User: The target is a YdcH family protein from an unclassified Sphingobium.

Target sequence: MTLDTRETLDDLFPHDHAVLHALKLHNAHFRTLAQRHHLLTRQIYRIETDIEPACDERLEDLKKERLAILDDMSTLIAQQRS

Starting minibinder: SAEEVRALERLVDELDAAYSAVEEEYERARRSGRGSEAELRRLSREQNELMRAMLRVFRRLAR

Structure prediction before any mutation:
């Protein structure tokens, strides 16, 4: 629960802000992934805080999808760095 | 309290609307080709700050 604000992309990739900027500007796939990461993060928190009802299976599926998207973004970031 | 929870829920909605508005501004500047690098970086930082604010409100709701 503490340190929970570290779920933004800038906080998840604190040494890659220039790479994040370049990918957001020039890579349509990265923009789609970033938008979906934001939407999933918002959706997950709405469910966990009881603003929106959902079963446990739905919540777990959303969390798995967010992790997969984060992995894809991590790969793009690493490729851009090299 | 229930009153505090409802206020925090409204704040989440307001922050999300602000986030969406900045995202639209960023996309307009990006597509037009007339947005400076500095302006695009500033808008991206604004999106990040709004997301962080929203997550902090969610954290308070989760207790």
């Amino acid at each position: 629960m503490t340190l929970d604000t570290r779920e933004t992309l800038d906080d998840l990739f604190p040494h890659d802000h220039a790479v994040l900027h370049a990918l957001k500007l020039h890579n349509a796939h990265f923009r789609t992934l970033a938008q979906r990461h934001h939407l999933l993060t918002r959706q997950i928190y709405r469910i966990e805080t009881d603003i929106e009802p959902a079963c446990d299976e739905r919540l777990e599926d959303l969390k798995k999808e967010r992790l997969a998207i984060l992995d894809d973004m991590s790969t793009l970031i690493a490729q851009q760095r090299s | 309290s229930a009153e505090e929870v409802r206020a925090l829920e409204r704040l989440v909605d307001e922050l999300d609307a602000a986030y969406s508005a900045v995202e639209e501004e960023y996309e307009r500047a990006r597509r037009s080709g007339r947005g400076s690098e500095a302006e695009l970086r500033r808008l991206s930082r604004e999106q990040n700050e709004l997301m962080r604010a929203m997550l902090r409100v969610f954290r308070r709701l989760a207790r």

All structures and binding outcomes here are computed predictions, not measurements.

Suppose the first trial introduces E4→R, S44→H, M54→E and F58→Y into the binder. What happens to its binding?

Advisor: It is predicted to improve. Binder H44 keeps serine's hydrogen bond to target K24 and adds a hydrogen bond and packing with D10. E54 forms a salt bridge with target R42, where methionine only packed. Y58 retains the ring's contacts with target R42, Y45 and R46 and also reaches T49 and I51. Position 4 has no lasting contact either way. No single change can take the credit, and all four carry forward as the template, the best design so far.

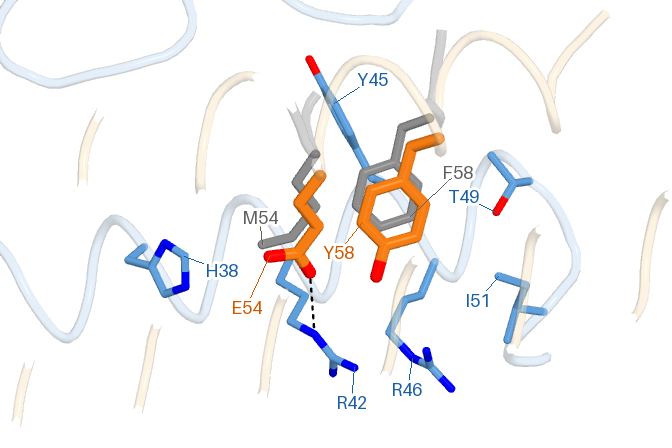
F58→Y and M54→E near target R42, Y45, R46, T49 and I51, with old side chains gray, new ones orange and target residues blue. Only one of the repeated predictions is pictured each time, with dashes for its possible hydrogen bonds; the text counts only contacts that most of the models share.

User: Should Y19→M, N48→G, E54→Q and L61→E together be considered a gain-of-binding variant?

Advisor: No, predicted binding falls sharply. In the template, Y19 lies against target H38, N48 meets target T8 and D10, E54 pairs with target R42, and L61 rests on target T49. The variant cannot be placed reliably, so its contacts are unknown, though the lost ring and charge or a helix-loosening glycine could contribute.

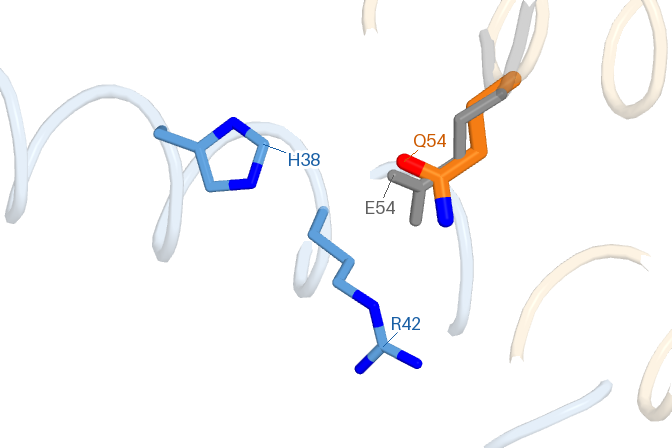
E54→Q overlaid on the template's pose, beside target H38 and R42.

User: Could R30→E and N48→P cost the binder some of its grip on the target?

Advisor: Yes, the modelled grip loosens. E30 turns a like-charge encounter with target R31 into a salt bridge, but leaves L25. P48 touches target T8 and D10 without asparagine's hydrogen bond to D10. Some contacts form elsewhere, while those from binder E9 to target I51 and binder D13 to target R46 disappear. Proline may disturb the second helix enough to outweigh the new charge pair. The template stands.

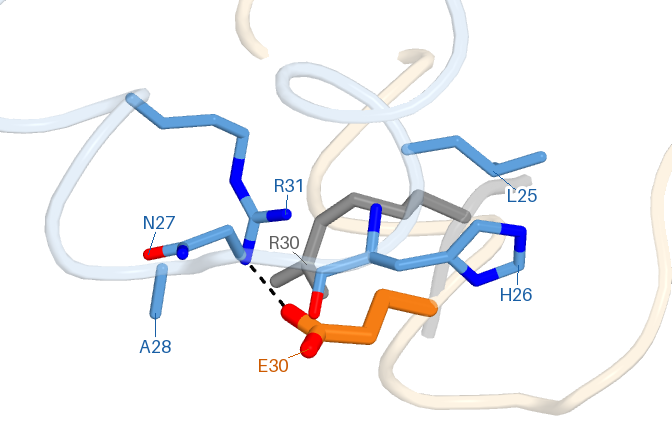
R30→E near target L25 and R31, with the template overlaid on the new pose.

User: What happens to binding if R45→E and M51→Q are introduced?

Advisor: It is expected to improve, though the contacts do not readily explain why. Q51 sits against target T8 and H38 as methionine did, and position 45, previously unengaged, now puts a negative charge near target D10. Binder R59 gains contact with target L3, while binder E37 loses its hydrogen bond to target H21. Both changes join the template.

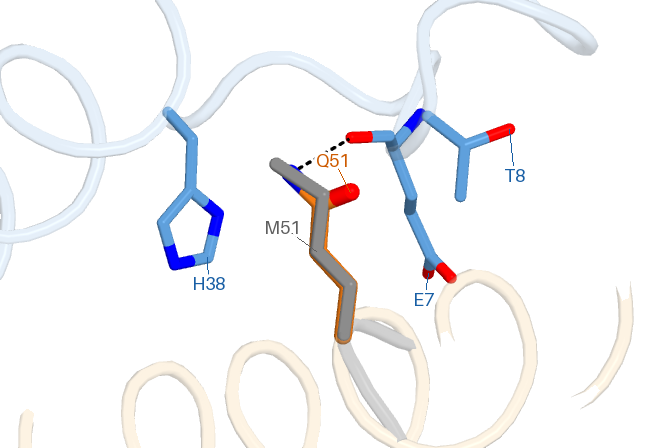
M51→Q beside target E7, T8 and H38.

User: Do E9→L, N48→Q, R52→T and A62→L make a gain-of-binding variant?

Advisor: No, the predicted loss is large. The binder docks differently: position 9 moves from target I51 to K24, and position 62 from grazing target T49 to resting on T32. Positions 48 and 52 let go of target T8, and lose a hydrogen bond to target D10 and a salt bridge to D11, respectively. Those polar links may help set the orientation. Nothing is kept.

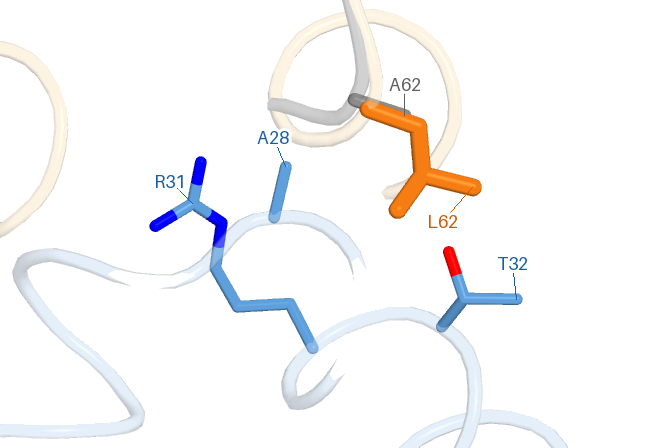
A62→L near target A28, R31 and T32, with the template overlaid on the new pose.

User: Could E9→I, E37→D, H44→S and E54→I cost some grip?

Advisor: No, the computed grip stays about the same. I9 still lies on target I51, and D37 hydrogen-bonds to target H21, which glutamate only brushed. S44 keeps target K24 but releases D10, and I54 gives up the bridge to target R42. Either H44 and E54 are dispensable or the other changes compensate. The template is unchanged.

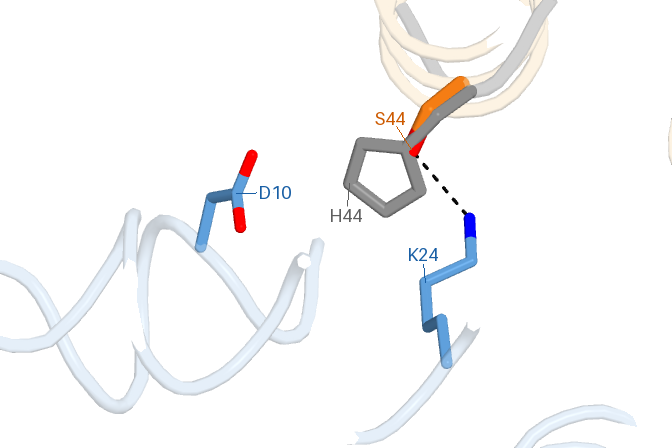
H44→S beside target D10 and K24.

User: Suppose the next trial brings in Q47→R and Y58→H. How does binding respond?

Advisor: It is predicted to weaken greatly. Q47's hydrogen bond to target K24 gives way to two neighboring positive charges, and binder H44 loses its bond to that lysine too. The smaller H58 keeps target Y45, R46 and T49, even hydrogen-bonding to T49, but no longer reaches I51. Repulsion and reduced ring coverage are both plausible causes.

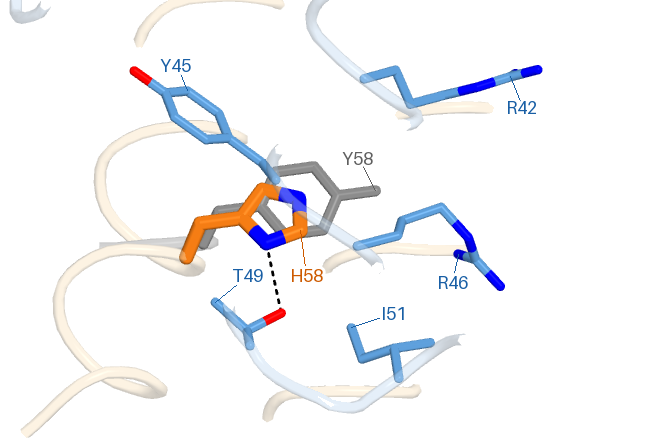
Y58→H among target R42, Y45, R46, T49 and I51.

User: Should D13→A, E23→I, R30→Y and H44→G count as a gain in binding?

Advisor: No, computed binding drops steeply. No dependable arrangement emerges, so only the old contacts offer clues. The changes remove side chains that bridge to target R42 and R46 (binder D13), hydrogen-bond to target Q35 (binder E23), lean on target L25 and R31 (binder R30), and bond to target D10 and K24 (binder H44). That may be too much polar pairing to lose at once.

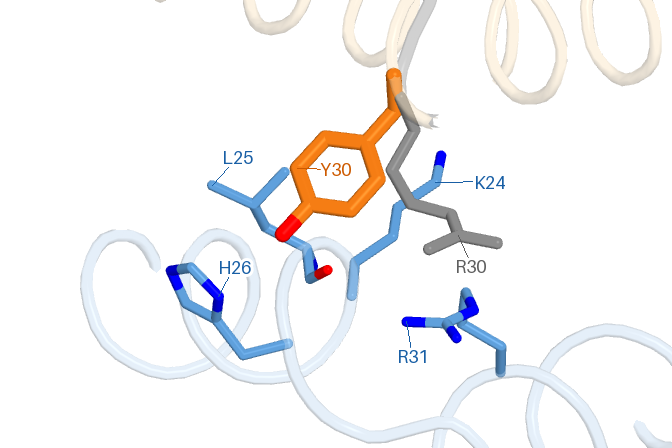
R30→Y overlaid on the template's pose, near target K24, L25 and R31.

User: Could Y19→L, R30→D, H44→R and Q51→Y loosen the binder's hold?

Advisor: Yes, the predicted hold is far weaker, and the binder's placement becomes uncertain. Judging from the template, L19 removes the ring against target H38, R44 brings positive charge toward target K24, and Y51 may crowd target T8 and H38. D30 could suit target R31, but no benefit shows in this combination.

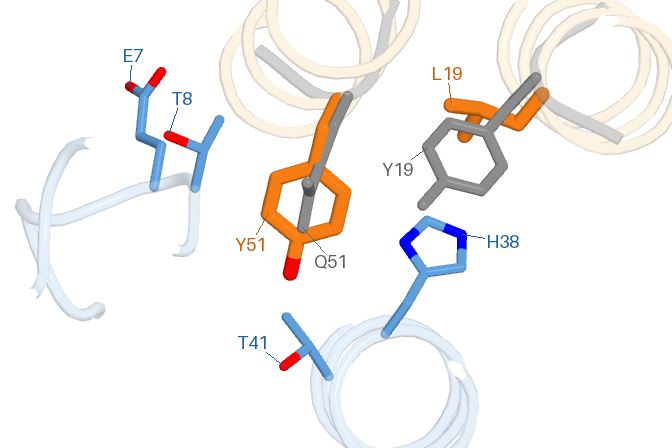
Q51→Y and Y19→L overlaid on the template's pose, near target E7, T8, H38 and T41.

User: Suppose N48→W is introduced alone. What happens to binding?

Advisor: It is predicted to improve. Asparagine touched target T8 and hydrogen-bonded to D10, whereas tryptophan spreads across target D10, H17, L20 and H21. Its broad ring probably buries surface that a small amide cannot reach. Binder H44 loses its bonds to target D10 and K24, but the first helix gains links: E23 bridges to target K24, E27 bridges to target R31, and Y26 hydrogen-bonds to the backbone of target L25. W48 enters the template.

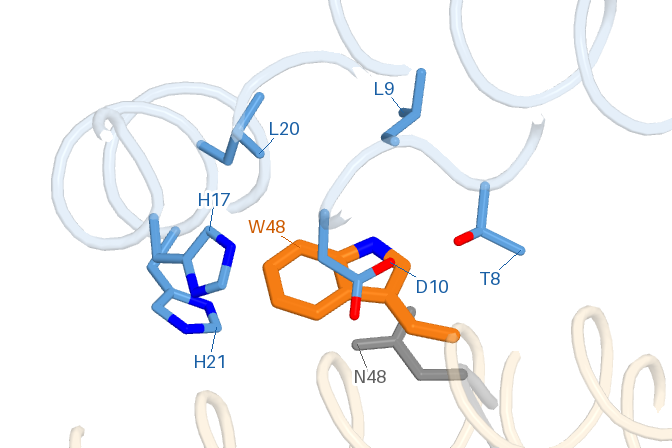
N48→W among target T8, D10, H17, L20 and H21.

User: Is the combination of Y19→L, E23→K, L40→Y and A62→S a gain-of-binding variant?

Advisor: No, it is expected to lose binding. The binder reorients, with L19 off target H38 and K23 paired with target D11 instead of K24 and Q35. Position 40 skims target Y45 rather than L25, and S62 bonds to target R31, where alanine grazed L3 and T49. The lost ring and the reversed charge beside target K24 may both disfavor the earlier arrangement.

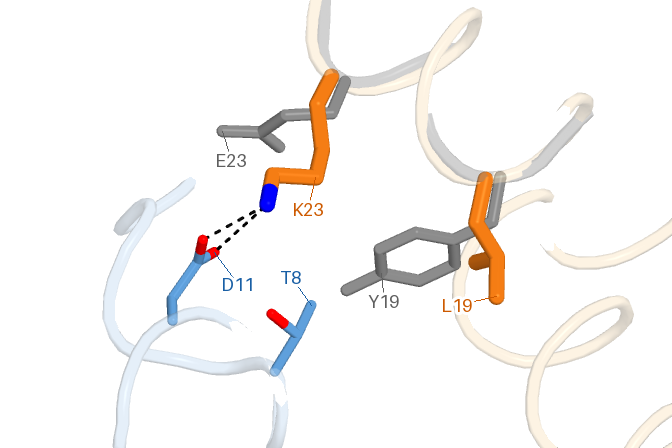
E23→K and Y19→L with target T8 and D11, the template overlaid on the new pose.

User: Could R41→L cost the binder any grip?

Advisor: No, the modelled grip is much as before. Leucine rests against target H21 just as arginine does, suggesting that this contact needs some bulk but no positive charge. The template keeps R41.

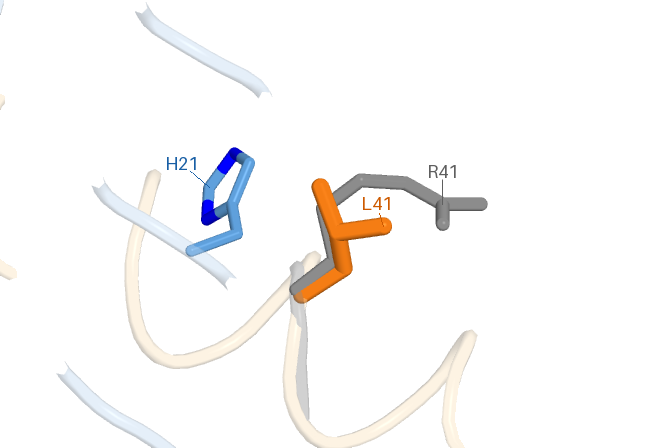
R41→L beside target H21.

User: What would Y19→Q alone do to binding?

Advisor: It is predicted to weaken it. Tyrosine lies against target H38, while glutamine finds no stable partner and the binder settles differently. As the only change, it suggests that the aromatic ring helps position the first helix in a way a flexible amide cannot.

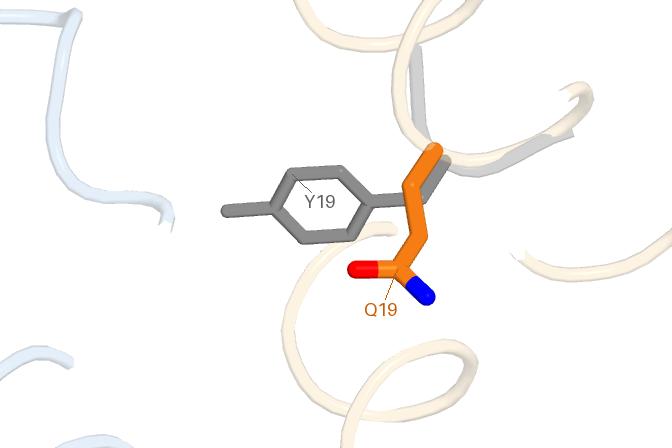
Y19→Q with the template overlaid on the new pose and no target residue near enough to draw.

User: Should D16→N, Y26→E, Q51→Y and R52→K be considered a gain?

Advisor: No, they bring a large predicted loss. N16 trades a salt bridge with target R42 for a hydrogen bond. E26 leaves target K24 and L25 and only brushes R31. Y51 still meets target T8 and H38 but lacks the hydrogen bond to H38. K52, though still positive, loses arginine's bridges to target D10 and D11 and its hydrogen bond to T8. These losses probably add up.

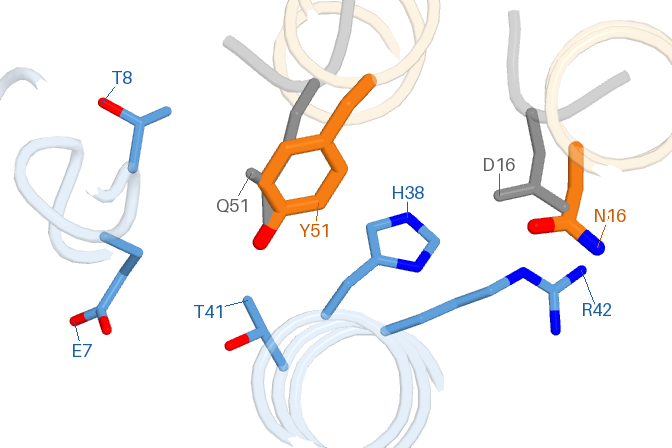
Q51→Y and D16→N near target T8, H38, T41 and R42.

User: Could Y26→R by itself cost some grip?

Advisor: Yes, the computed grip loosens greatly. Tyrosine lies along target K24 and hydrogen-bonds to the backbone of L25. Arginine instead pairs with target D4 in a different docking arrangement. Since glutamate also loses the original contacts, the ring and its hydroxyl seem to offer a fit that neither charge replaces.

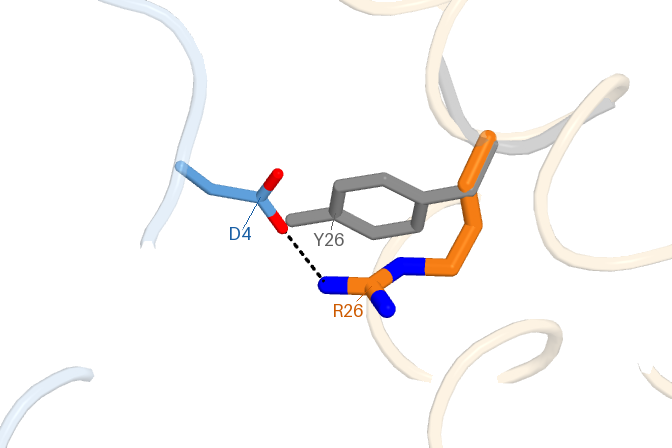
Y26→R near target D4, with the template overlaid on the new pose.

User: Suppose a trial introduces E45→N. What happens to binding?

Advisor: Little difference is predicted. Asparagine preserves the hydrogen bond to target H21, though not the packing, so negative charge seems unnecessary here. Binder E27 loses its bridge to target R31 and binder W48 its contact with target H17, at no evident cost. The template keeps E45.

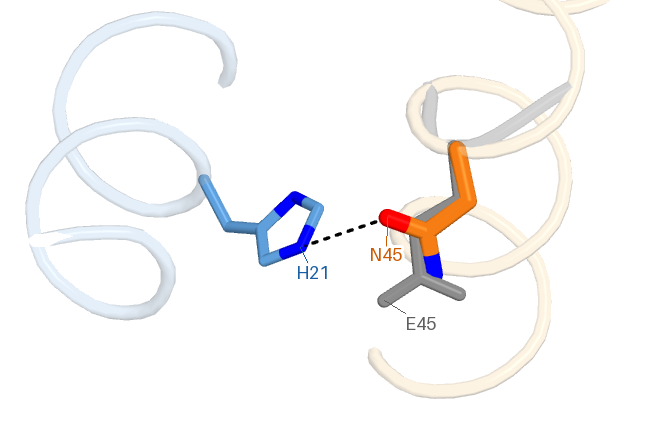
E45→N beside target H21.

User: Do Y19→Q, E23→V, E27→A and Q47→N amount to a gain in binding?

Advisor: No, modelled binding is far weaker. The binder shifts, leaving Q19, V23 and N47 only grazing target T8 and A27 without a partner. Their former links to target H38, K24, Q35 and R31 are gone. Y19→Q is unfavorable alone, and removing the polar partners probably deepens the loss.

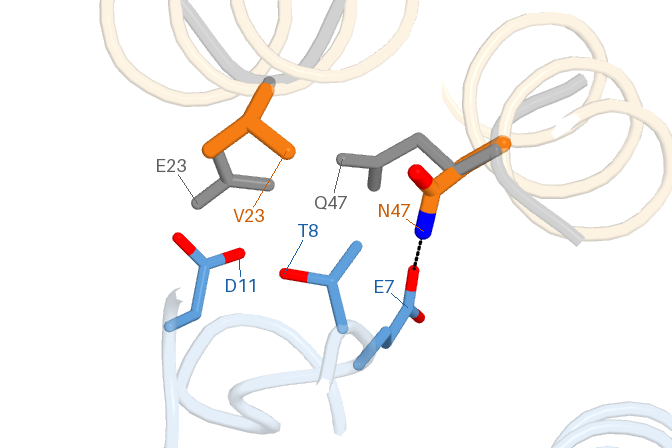
E23→V and Q47→N near target E7, T8 and D11, with the template overlaid on the new pose.

User: Which design is best overall, and what does this target want from a binder?

Advisor: The best is the template carrying E4→R, S44→H, R45→E, N48→W, M51→Q, M54→E and F58→Y. It is predicted to bind far better than the start, with a confidently modelled interface.

Final sequence: SAERVRALERLVDELDAAYSAVEEEYERARRSGRGSEAELRRLHEEQWELQRAELRVYRRLAR

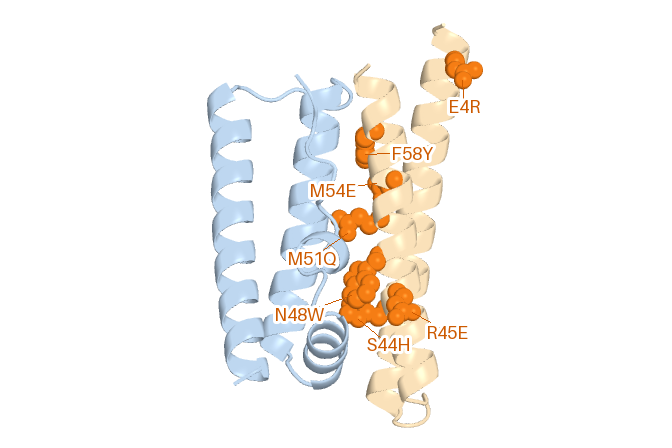
The whole final complex, with the target pale blue, the binder pale orange and side chains that differ from the start as orange spheres.

The predictions favor aromatic side chains along both binder helices. Single changes support Y19 against target H38, Y26 against target K24 and L25, and W48 across target D10, H17, L20 and H21. Y58, over target Y45, R46, T49 and I51, also looks favorable, though it is never varied alone.

Around these rings, they favor complementary polar groups, on the weaker evidence of combined changes: acidic D13 and D16 facing target R42, E23 and neutral Q47 facing target K24, Q51 at target H38, and R52 facing target D10 and D11. Binder positions 41 and 45 tolerate the substitutes that preserve contact with target H21.

The predictions argue against giving up either tyrosine on the first helix and, less certainly, against positive charge near target K24, proline or glycine within the second helix, a bulky ring at binder position 51, or removing several polar partners at once.